# Reading a Designed Interface on 2-Isopropylmalate Synthase

The target is 2-isopropylmalate synthase from Methanosarcinales, possibly a single domain of it.

Target sequence: MGKGSKREQAITLKEVSVMTGNIITPTAAVKAIIDGEEHIEANTGVGPVDAALGTLESMLGERFKVKIRDFKIAAISGGSDALAEVIIGVEDENGRTVTARAAREDIVMASVEAFVTGINRLISIDR

Starting binder: DDEDEPTVTVLEATDRLIHALIEFPPAPAGDRIEIFLYRTPGVRTVPLRVRPNGEERLYRFTIAVDDDGRTLTVTAEKQ

Computed backbone of the complex, before any changes:
């Protein structure tokens, strides 16, 4: 009958911090507005991207279950401003899939932005 | 080579991202922590257990970002 949840609100990313390196477990902390409420979570991962995306997935929790399908990184050469493009397939619990992309000199934030874009597209589909 | 304090280098600072590198002496090149901060003005204190040169240490890092989001100060206090 209707989608009875308040999922029509976009996720607004407020803060991301990621720590990684050769001597620590990769860790990410994220602050975001979801359904008009501020959420702050932190998680570890096997890499900095994994930590960041896993934290976002955990923050969504039961509100909006997603899976990452297809994760690709492609170099976009461009002189002194080389970029990496991240392409993420995001699947919701109903099997709907969208593809989203972002390009940054920093692959961690490119991954985060691509994932958030994909999630917001799924929320806006609402069919 | 006896200085115990890590050094901090800011690799990129824009209005949307600060990317910084914490390097630990007297470690071989590569003992390091990378920090990525996206829209995180303010002061944070982060306790981290790290193993520079294979020896475990506990640090309290204070990370301060100015209101413009471009100036980063990191201090490390060994516990």
């Amino acid at each position: 009958m209707g989608k009875g949840s308040k999922r029509e609100q976009a996720i607004t990313l407020k803060e991301v911090s990621v720590m990684t390196g050769n001597i620590i477990t990769p860790t990410a902390a994220v602050k975001a507005i979801i359904d008009g409420e501020e959420h702050i979570e932190a998680n570890t991962g096997v890499g900095p991207v994994d930590a960041a995306l896993g934290t976002l997935e955990s923050m969504l929790g039961e509100r909006f279950k997603v899976k990452i399908r297809d994760f690709k990184i492609a170099a976009i050469s461009g002189g002194s401003d080389a970029l990496a493009e991240v392409i993420i397939g995001v699947e919701d619990e109903n099997g709907r899939t969208v593809t989203a992309r972002a390009a940054r000199e920093d692959i961690v934030m490119a991954s985060v932005e691509a994932f958030v874009t994909g999630i917001n597209r799924l929320i806006s589909i609402d069919r | 080579d006896d200085e115990d304090e890590p050094t901090v280098t800011v690799l990129e600072a824009t209005d949307r991202l600060i990317h910084a590198l914490i390097e630990f002496p007297p470690a071989p090149a590569g003992d390091r922590i990378e920090i990525f901060l996206y829209r995180t003005p303010g002061v944070r204190t982060v306790p981290l257990r790290v193993r520079p040169n294979g020896e475990e240490r506990l640090y309290r890092f204070t990370i301060a970002v100015d209101d413009d989001g471009r100036t980063l100060t990191v201090t490390a206090e060994k516990q």

Structures and outcomes alike are computed here: they are a structural model's plausible predictions, and nobody has checked them by experiment.

## Strand 3 and the loop after it

We begin with the double mutant E34Q+R44K. E34 sits in the binder's third strand, where its backbone pairs with the backbone of the target's T20. R44, in strand 4, has no steady partner on the target. The pair is predicted to be tolerated, neither gaining nor losing, so the running best stays as it was. The model gives no reliable placement for Q34 or K44. Still, the result is plausible: glutamine stays polar, lysine stays positive, and E34's listed contact runs through backbone.

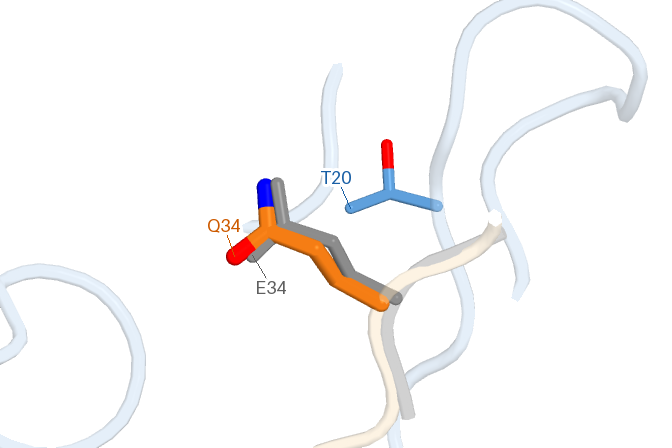
Close-up of E34Q beside the target's T20, with the old side chain in gray, the new one in orange and the target in blue. Throughout, dashed lines are the polar contacts of just the one model drawn; a bond that most other predictions lack is treated as absent in the text.

The next mutant is G30L+R39Y. G30, in a loop, uses its backbone to hydrogen-bond the target's N22. R39, in the loop after strand 3, lightly touches the target's L13, K14 and E15. This pair is also predicted to be tolerated, and the running best does not change. L30 keeps the bond to N22, as a backbone contact can when the side chain changes. Y39 still grazes K14 and E15, and the binder's R51 now pairs its backbone with the target's I23.

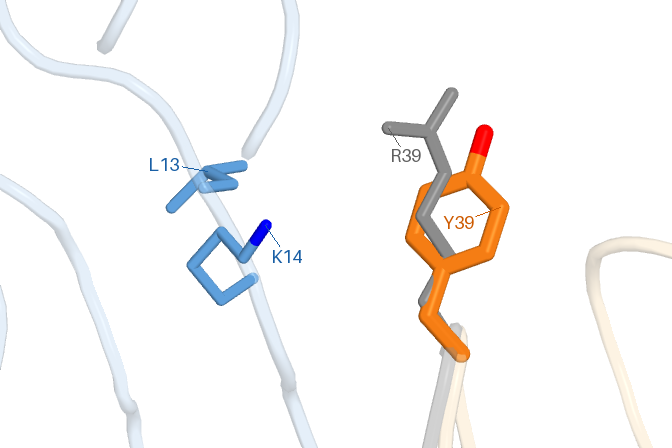
Close-up of R39Y, with the target's L13 and K14.

Now E34K+Y38V. E34 is the residue that pairs with T20. Y38, further along strand 3, pairs its backbone with the target's V16 and lays its side chain against V16 and M109. Together the substitutions are predicted to be damaging, and they are dropped. The model finds no trustworthy arrangement for either new residue. Valine lacks tyrosine's large aromatic surface, which may matter against V16 and M109, but K34 also reverses a charge, and the two effects cannot be separated.

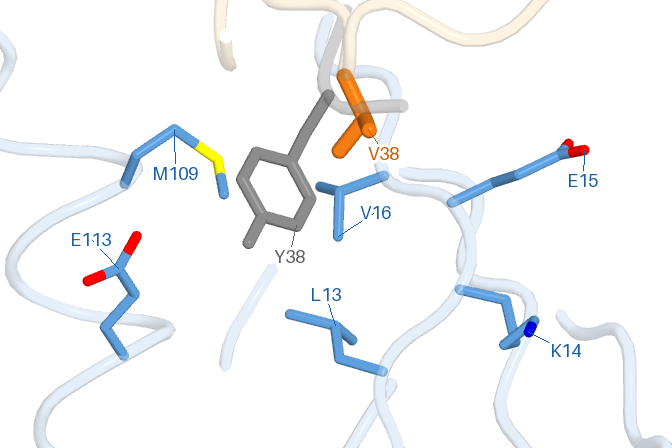
Close-up of Y38V, the variant laid onto the earlier design's pose, with the target's L13, K14, E15, V16, M109 and E113.

T40S is a single substitution. T40 follows strand 3 in a loop and rests against the target's E15. The change is predicted to be advantageous, and S40 enters the running best. Oddly, the new contact is thinner: serine only brushes E15 and V16. Serine keeps threonine's hydroxyl and loses a methyl group, but the contacts do not explain why that should help.

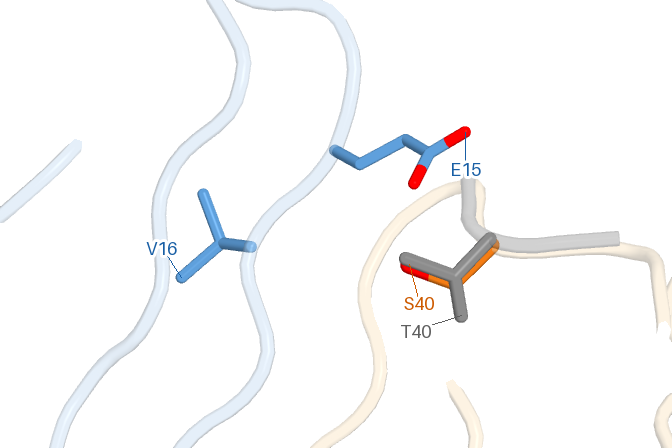
Close-up of T40S, with the target's E15 and V16.

## Strand 2 and the start of strand 3

Next comes L17I+R39K. L17, in strand 2, lies lightly against the target's D106 and M109, while R39 skims L13, K14 and E15. The pair is predicted to be damaging and is not kept. No dependable pose emerges for I17 or K39. Both swaps are conservative, one keeping a hydrophobic residue and the other a positive charge, so the contacts offer no clear reason. R39Y was tolerated earlier in its own pair, which points suspicion at position 17 without proving it.

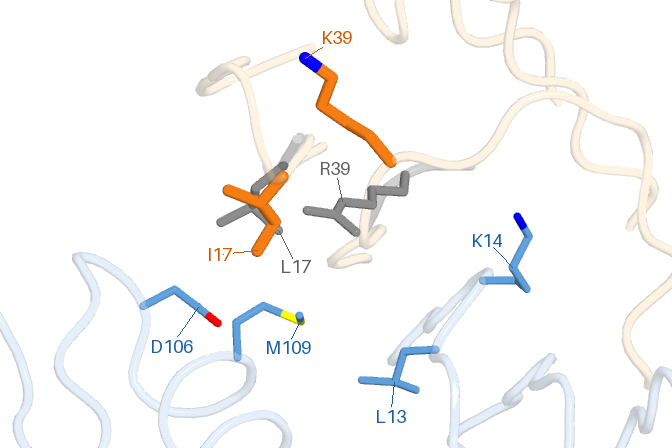
Close-up of L17I and R39K, with the target's L13, K14, D106 and M109.

D31T+R32S changes two neighbours at the start of strand 3. D31 hydrogen-bonds to the target's N22 and packs against I23. R32 meets N22 through its own backbone. This mutant is predicted to be severely damaging, and the running best stands. The model cannot place either new residue with confidence. Both substitutions swap a charged side chain for a small neutral one, which may cost the binder its hold near N22, though the pair does not say which loss matters more.

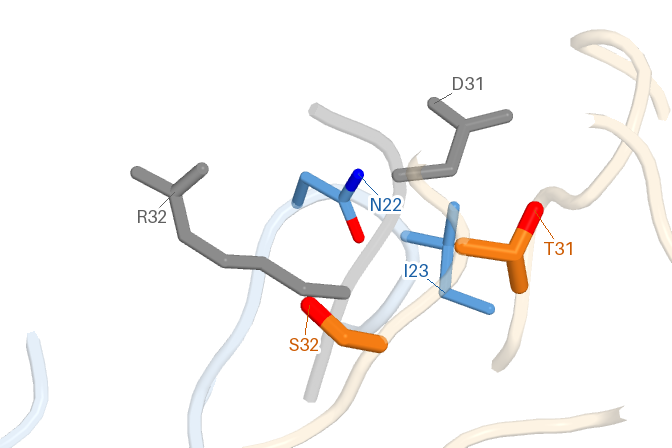
Close-up of D31T and R32S, with the target's N22 and I23.

L17V+E34D returns to two familiar positions: L17 beside D106 and M109, and E34 paired with T20. The combination is predicted to be damaging and goes no further. Neither V17 nor D34 settles into a believable pose. Valine offers less hydrophobic surface than leucine, but isoleucine, which is leucine's size, also sat in a losing pair, so size alone is not a full account. Aspartate keeps the charge on a shorter side chain, and its share of the loss is unknown.

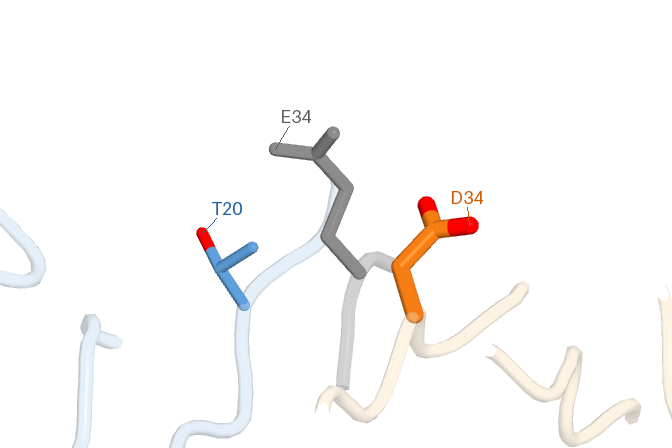
Close-up of E34D, with the target's T20.

## The M19 contact in strand 3

I35L stands alone. I35, in the middle of strand 3, packs on the target's M19. The substitution is predicted to be damaging, so isoleucine stays. Yet L35 still packs on M19. Elsewhere, Y38 gains a hydrogen bond to D106 and R44 a salt bridge with E15, while F36 loses its contacts with D106 and V108. With gains and losses this mixed, the contacts do not settle the cause.

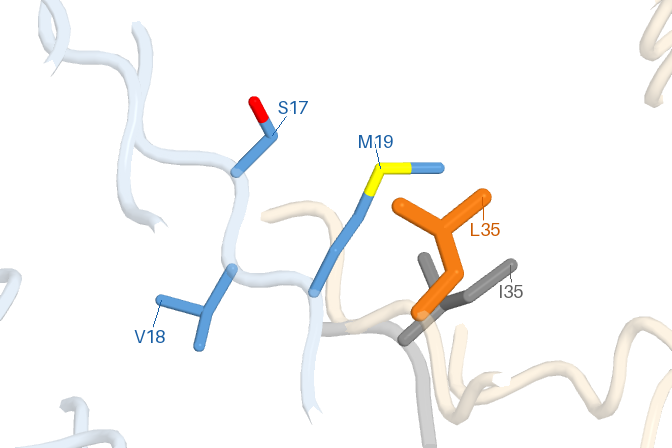
Close-up of I35L, with the target's S17, V18 and M19.

In L17F+I35V, L17 is the light contact near D106 and M109, and I35 is the residue against M19. The pair is predicted to be strongly damaging and is discarded. The model loses a confident view of both positions. Valine gives M19 a smaller hydrophobic partner, and phenylalanine adds bulk at 17. Either could contribute, and this mutant cannot tell them apart.

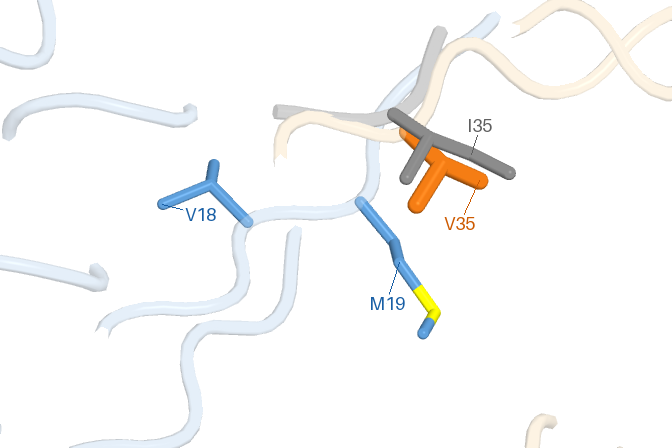
Close-up of I35V, with the target's V18 and M19.

## Positions 6 and 64, away from the contact surface

P6L changes a loop residue with no steady contact to the target. It is predicted to be advantageous, and L6 joins S40 in the running best. L6 does not touch the target either. Around it, R44 gains a salt bridge with E15, E34 packs on T20 and A27 on I23, while R32 loses its hydrogen bonds to N22. Any benefit is therefore probably indirect, and the contacts do not show how it arises.

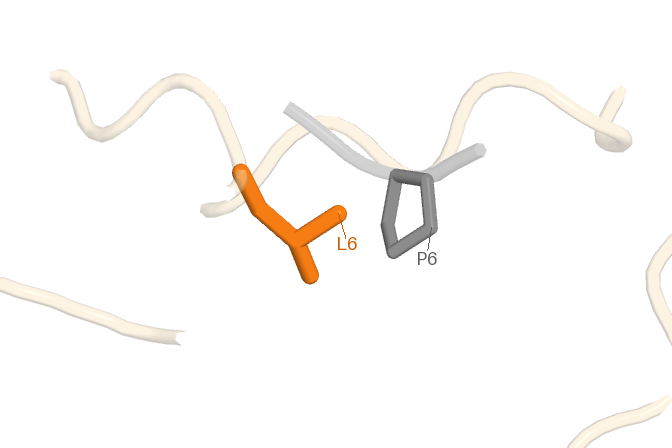
Close-up of P6L, the old binder laid onto the new pose, with no target residue close enough to be drawn.

I35L+A64R brings leucine back at 35, now with L6 and S40 in place. I35 still packs on M19, and A64, in strand 5, has no steady contact with the target. The pair is predicted to be advantageous, and both substitutions are carried forward. L35 keeps M19, R64 stays clear of the target, and F36, L48 and F61 gain contacts with V108, I24 and M19 respectively. Leucine is as hydrophobic as isoleucine, so M19 is still served. Since I35L alone was damaging in an earlier background, the gain may come from R64, the new setting or the combination.

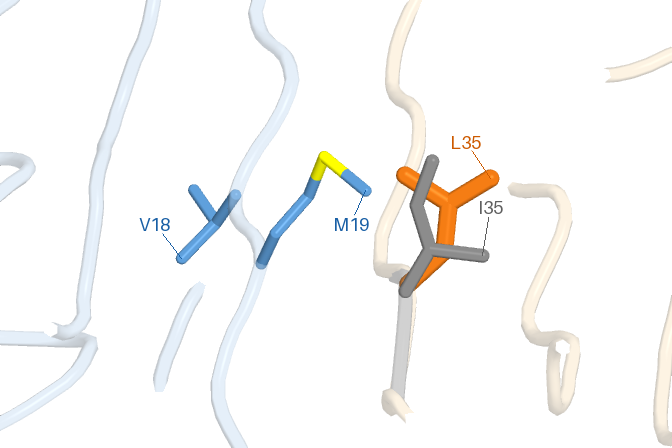
Close-up of I35L, with the target's V18 and M19.

## The loops at 40 and 51

S40G takes the side chain off S40, which lightly touches the target's K14 and E15. It is predicted to be damaging, and serine stays. G40 makes no steady contact at all. Glycine has no side chain to offer these two residues, and as a single substitution this one can be read directly.

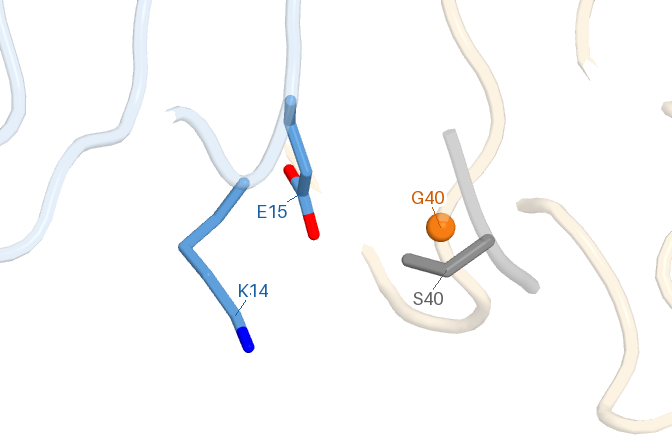
Close-up of S40G, with the target's K14 and E15.

Consider E12D+R51V. E12, in strand 1, sits near the target's E105, like charge facing like. R51 pairs its backbone with I23, and it also hydrogen-bonds to T25 and to the backbone of I24. The pair is predicted to be severely damaging and is rejected. D12 has no steady contact, and V51 keeps only the pairing with I23. Valine's side chain cannot hydrogen-bond, which is a likely part of the loss, though E12D is not cleared.

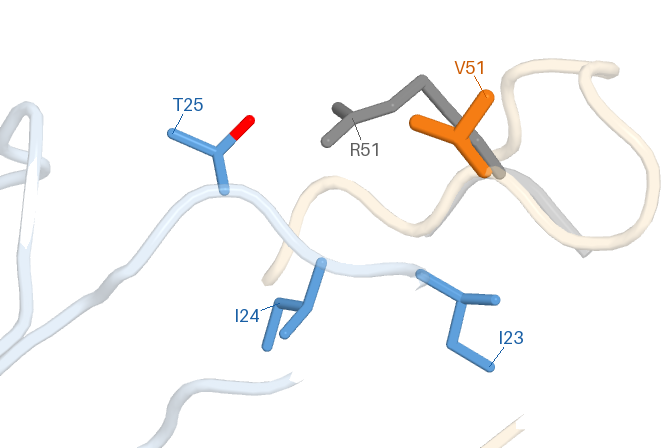
Close-up of R51V, with the target's I23, I24 and T25.

R32K+S40T comes next. R32 lightly touches the target's T20 and G21, and S40 brushes K14 and E15. The pair is predicted to be advantageous, and both substitutions are kept. K32 touches the same two residues as before. T40 packs on E15 and its side chain hydrogen-bonds to the backbone of K14, while F24, A27 and I33 lose contact with I23. Threonine's hydroxyl and extra methyl fit the new contacts at 40, but K32 may share the credit.

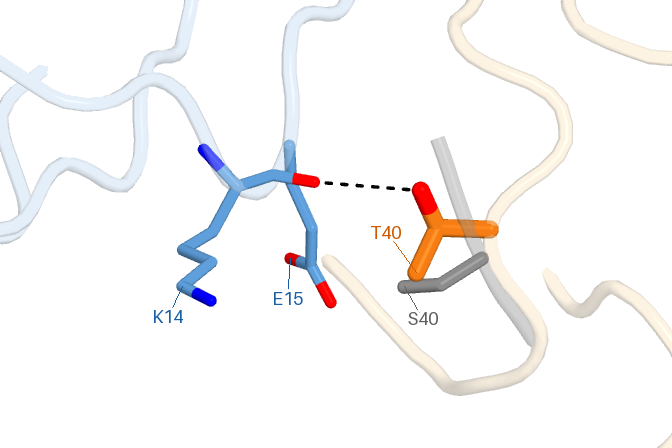
Close-up of S40T, with the target's K14 and E15.

## Facing I23 and I24

F24I is a single substitution in strand 2, where F24 lightly touches the target's I23. It is predicted to be damaging, and phenylalanine stays. I24 touches I23 just as lightly. R16 gains a salt bridge with E113, while V50 loses I23 and F61 loses M19. The missing aromatic ring may matter, but the direct contact hardly changes.

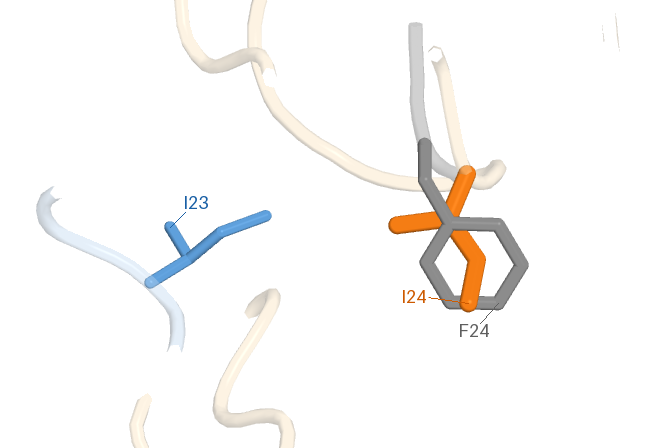
Close-up of F24I, with the target's I23.

I33L+E34T alters two adjacent strand 3 residues. I33 packs on the target's M19 and I24, and E34 pairs its backbone with T20. The mutant is predicted to be strongly damaging, and the running best holds. No credible pose is found for L33 or T34. Leucine is still hydrophobic, and losing the charge at 34 was tolerated in E34Q+R44K, so neither simple explanation is enough.

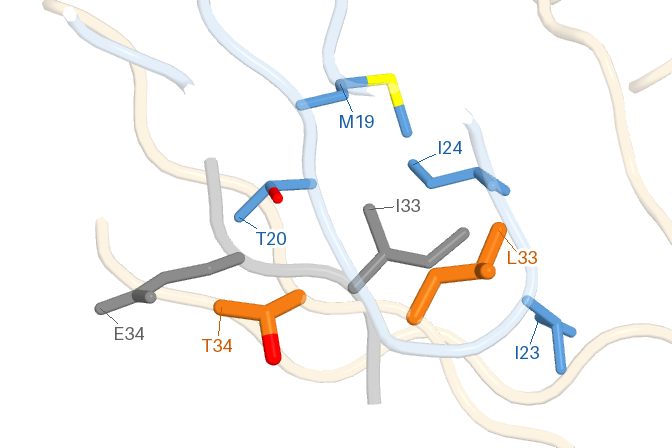
Close-up of I33L and E34T, with the target's M19, T20, I23 and I24.

## The resulting design

The overall best is the design holding P6L, R32K, I35L and A64R, with position 40 back to its original threonine. It is predicted to be far better than the start.

Final binder: DDEDELTVTVLEATDRLIHALIEFPPAPAGDKIELFLYRTPGVRTVPLRVRPNGEERLYRFTIRVDDDGRTLTVTAEKQ

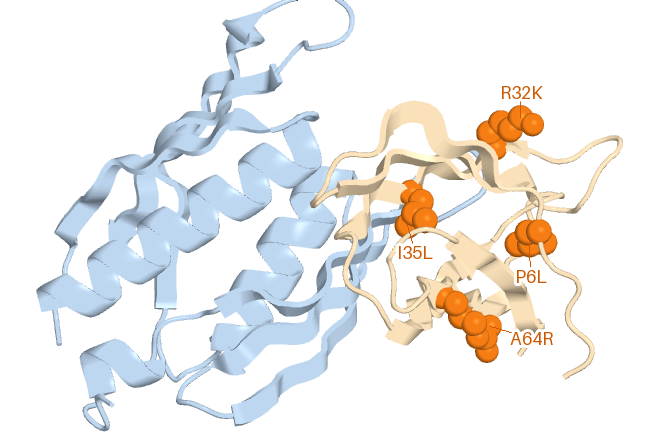
The whole final complex, target in pale blue and binder in pale orange, with the side chains that differ from the start as orange spheres.

## What this target wants from a binder

The predictions favor a binder whose third strand lies along the target's strand from L13 to T20. Positions 33 and 35 want hydrophobic side chains against M19, and the choice between isoleucine and leucine at 35 seems to depend on the rest of the design. Y38 is best left aromatic, and leucine is the safest choice at 17, although both lessons come from paired substitutions.

Near N22 the predictions favor keeping D31 and a positive charge at 32, where lysine serves in the final design. Position 51 favors arginine, which can hydrogen-bond around I24 and T25. Position 40 wants a small hydroxyl side chain: serine and threonine each appear in advantageous mutants, while glycine alone is damaging. Phenylalanine is preferred at 24.

The things to avoid are small neutral residues at 31 and 32 together, a bare glycine at 40, and changes at 34 made casually, since only glutamine was tolerated there. Positions 6 and 64 add a caution: residues that never touch the target can still shift the prediction, for reasons the contacts do not reveal.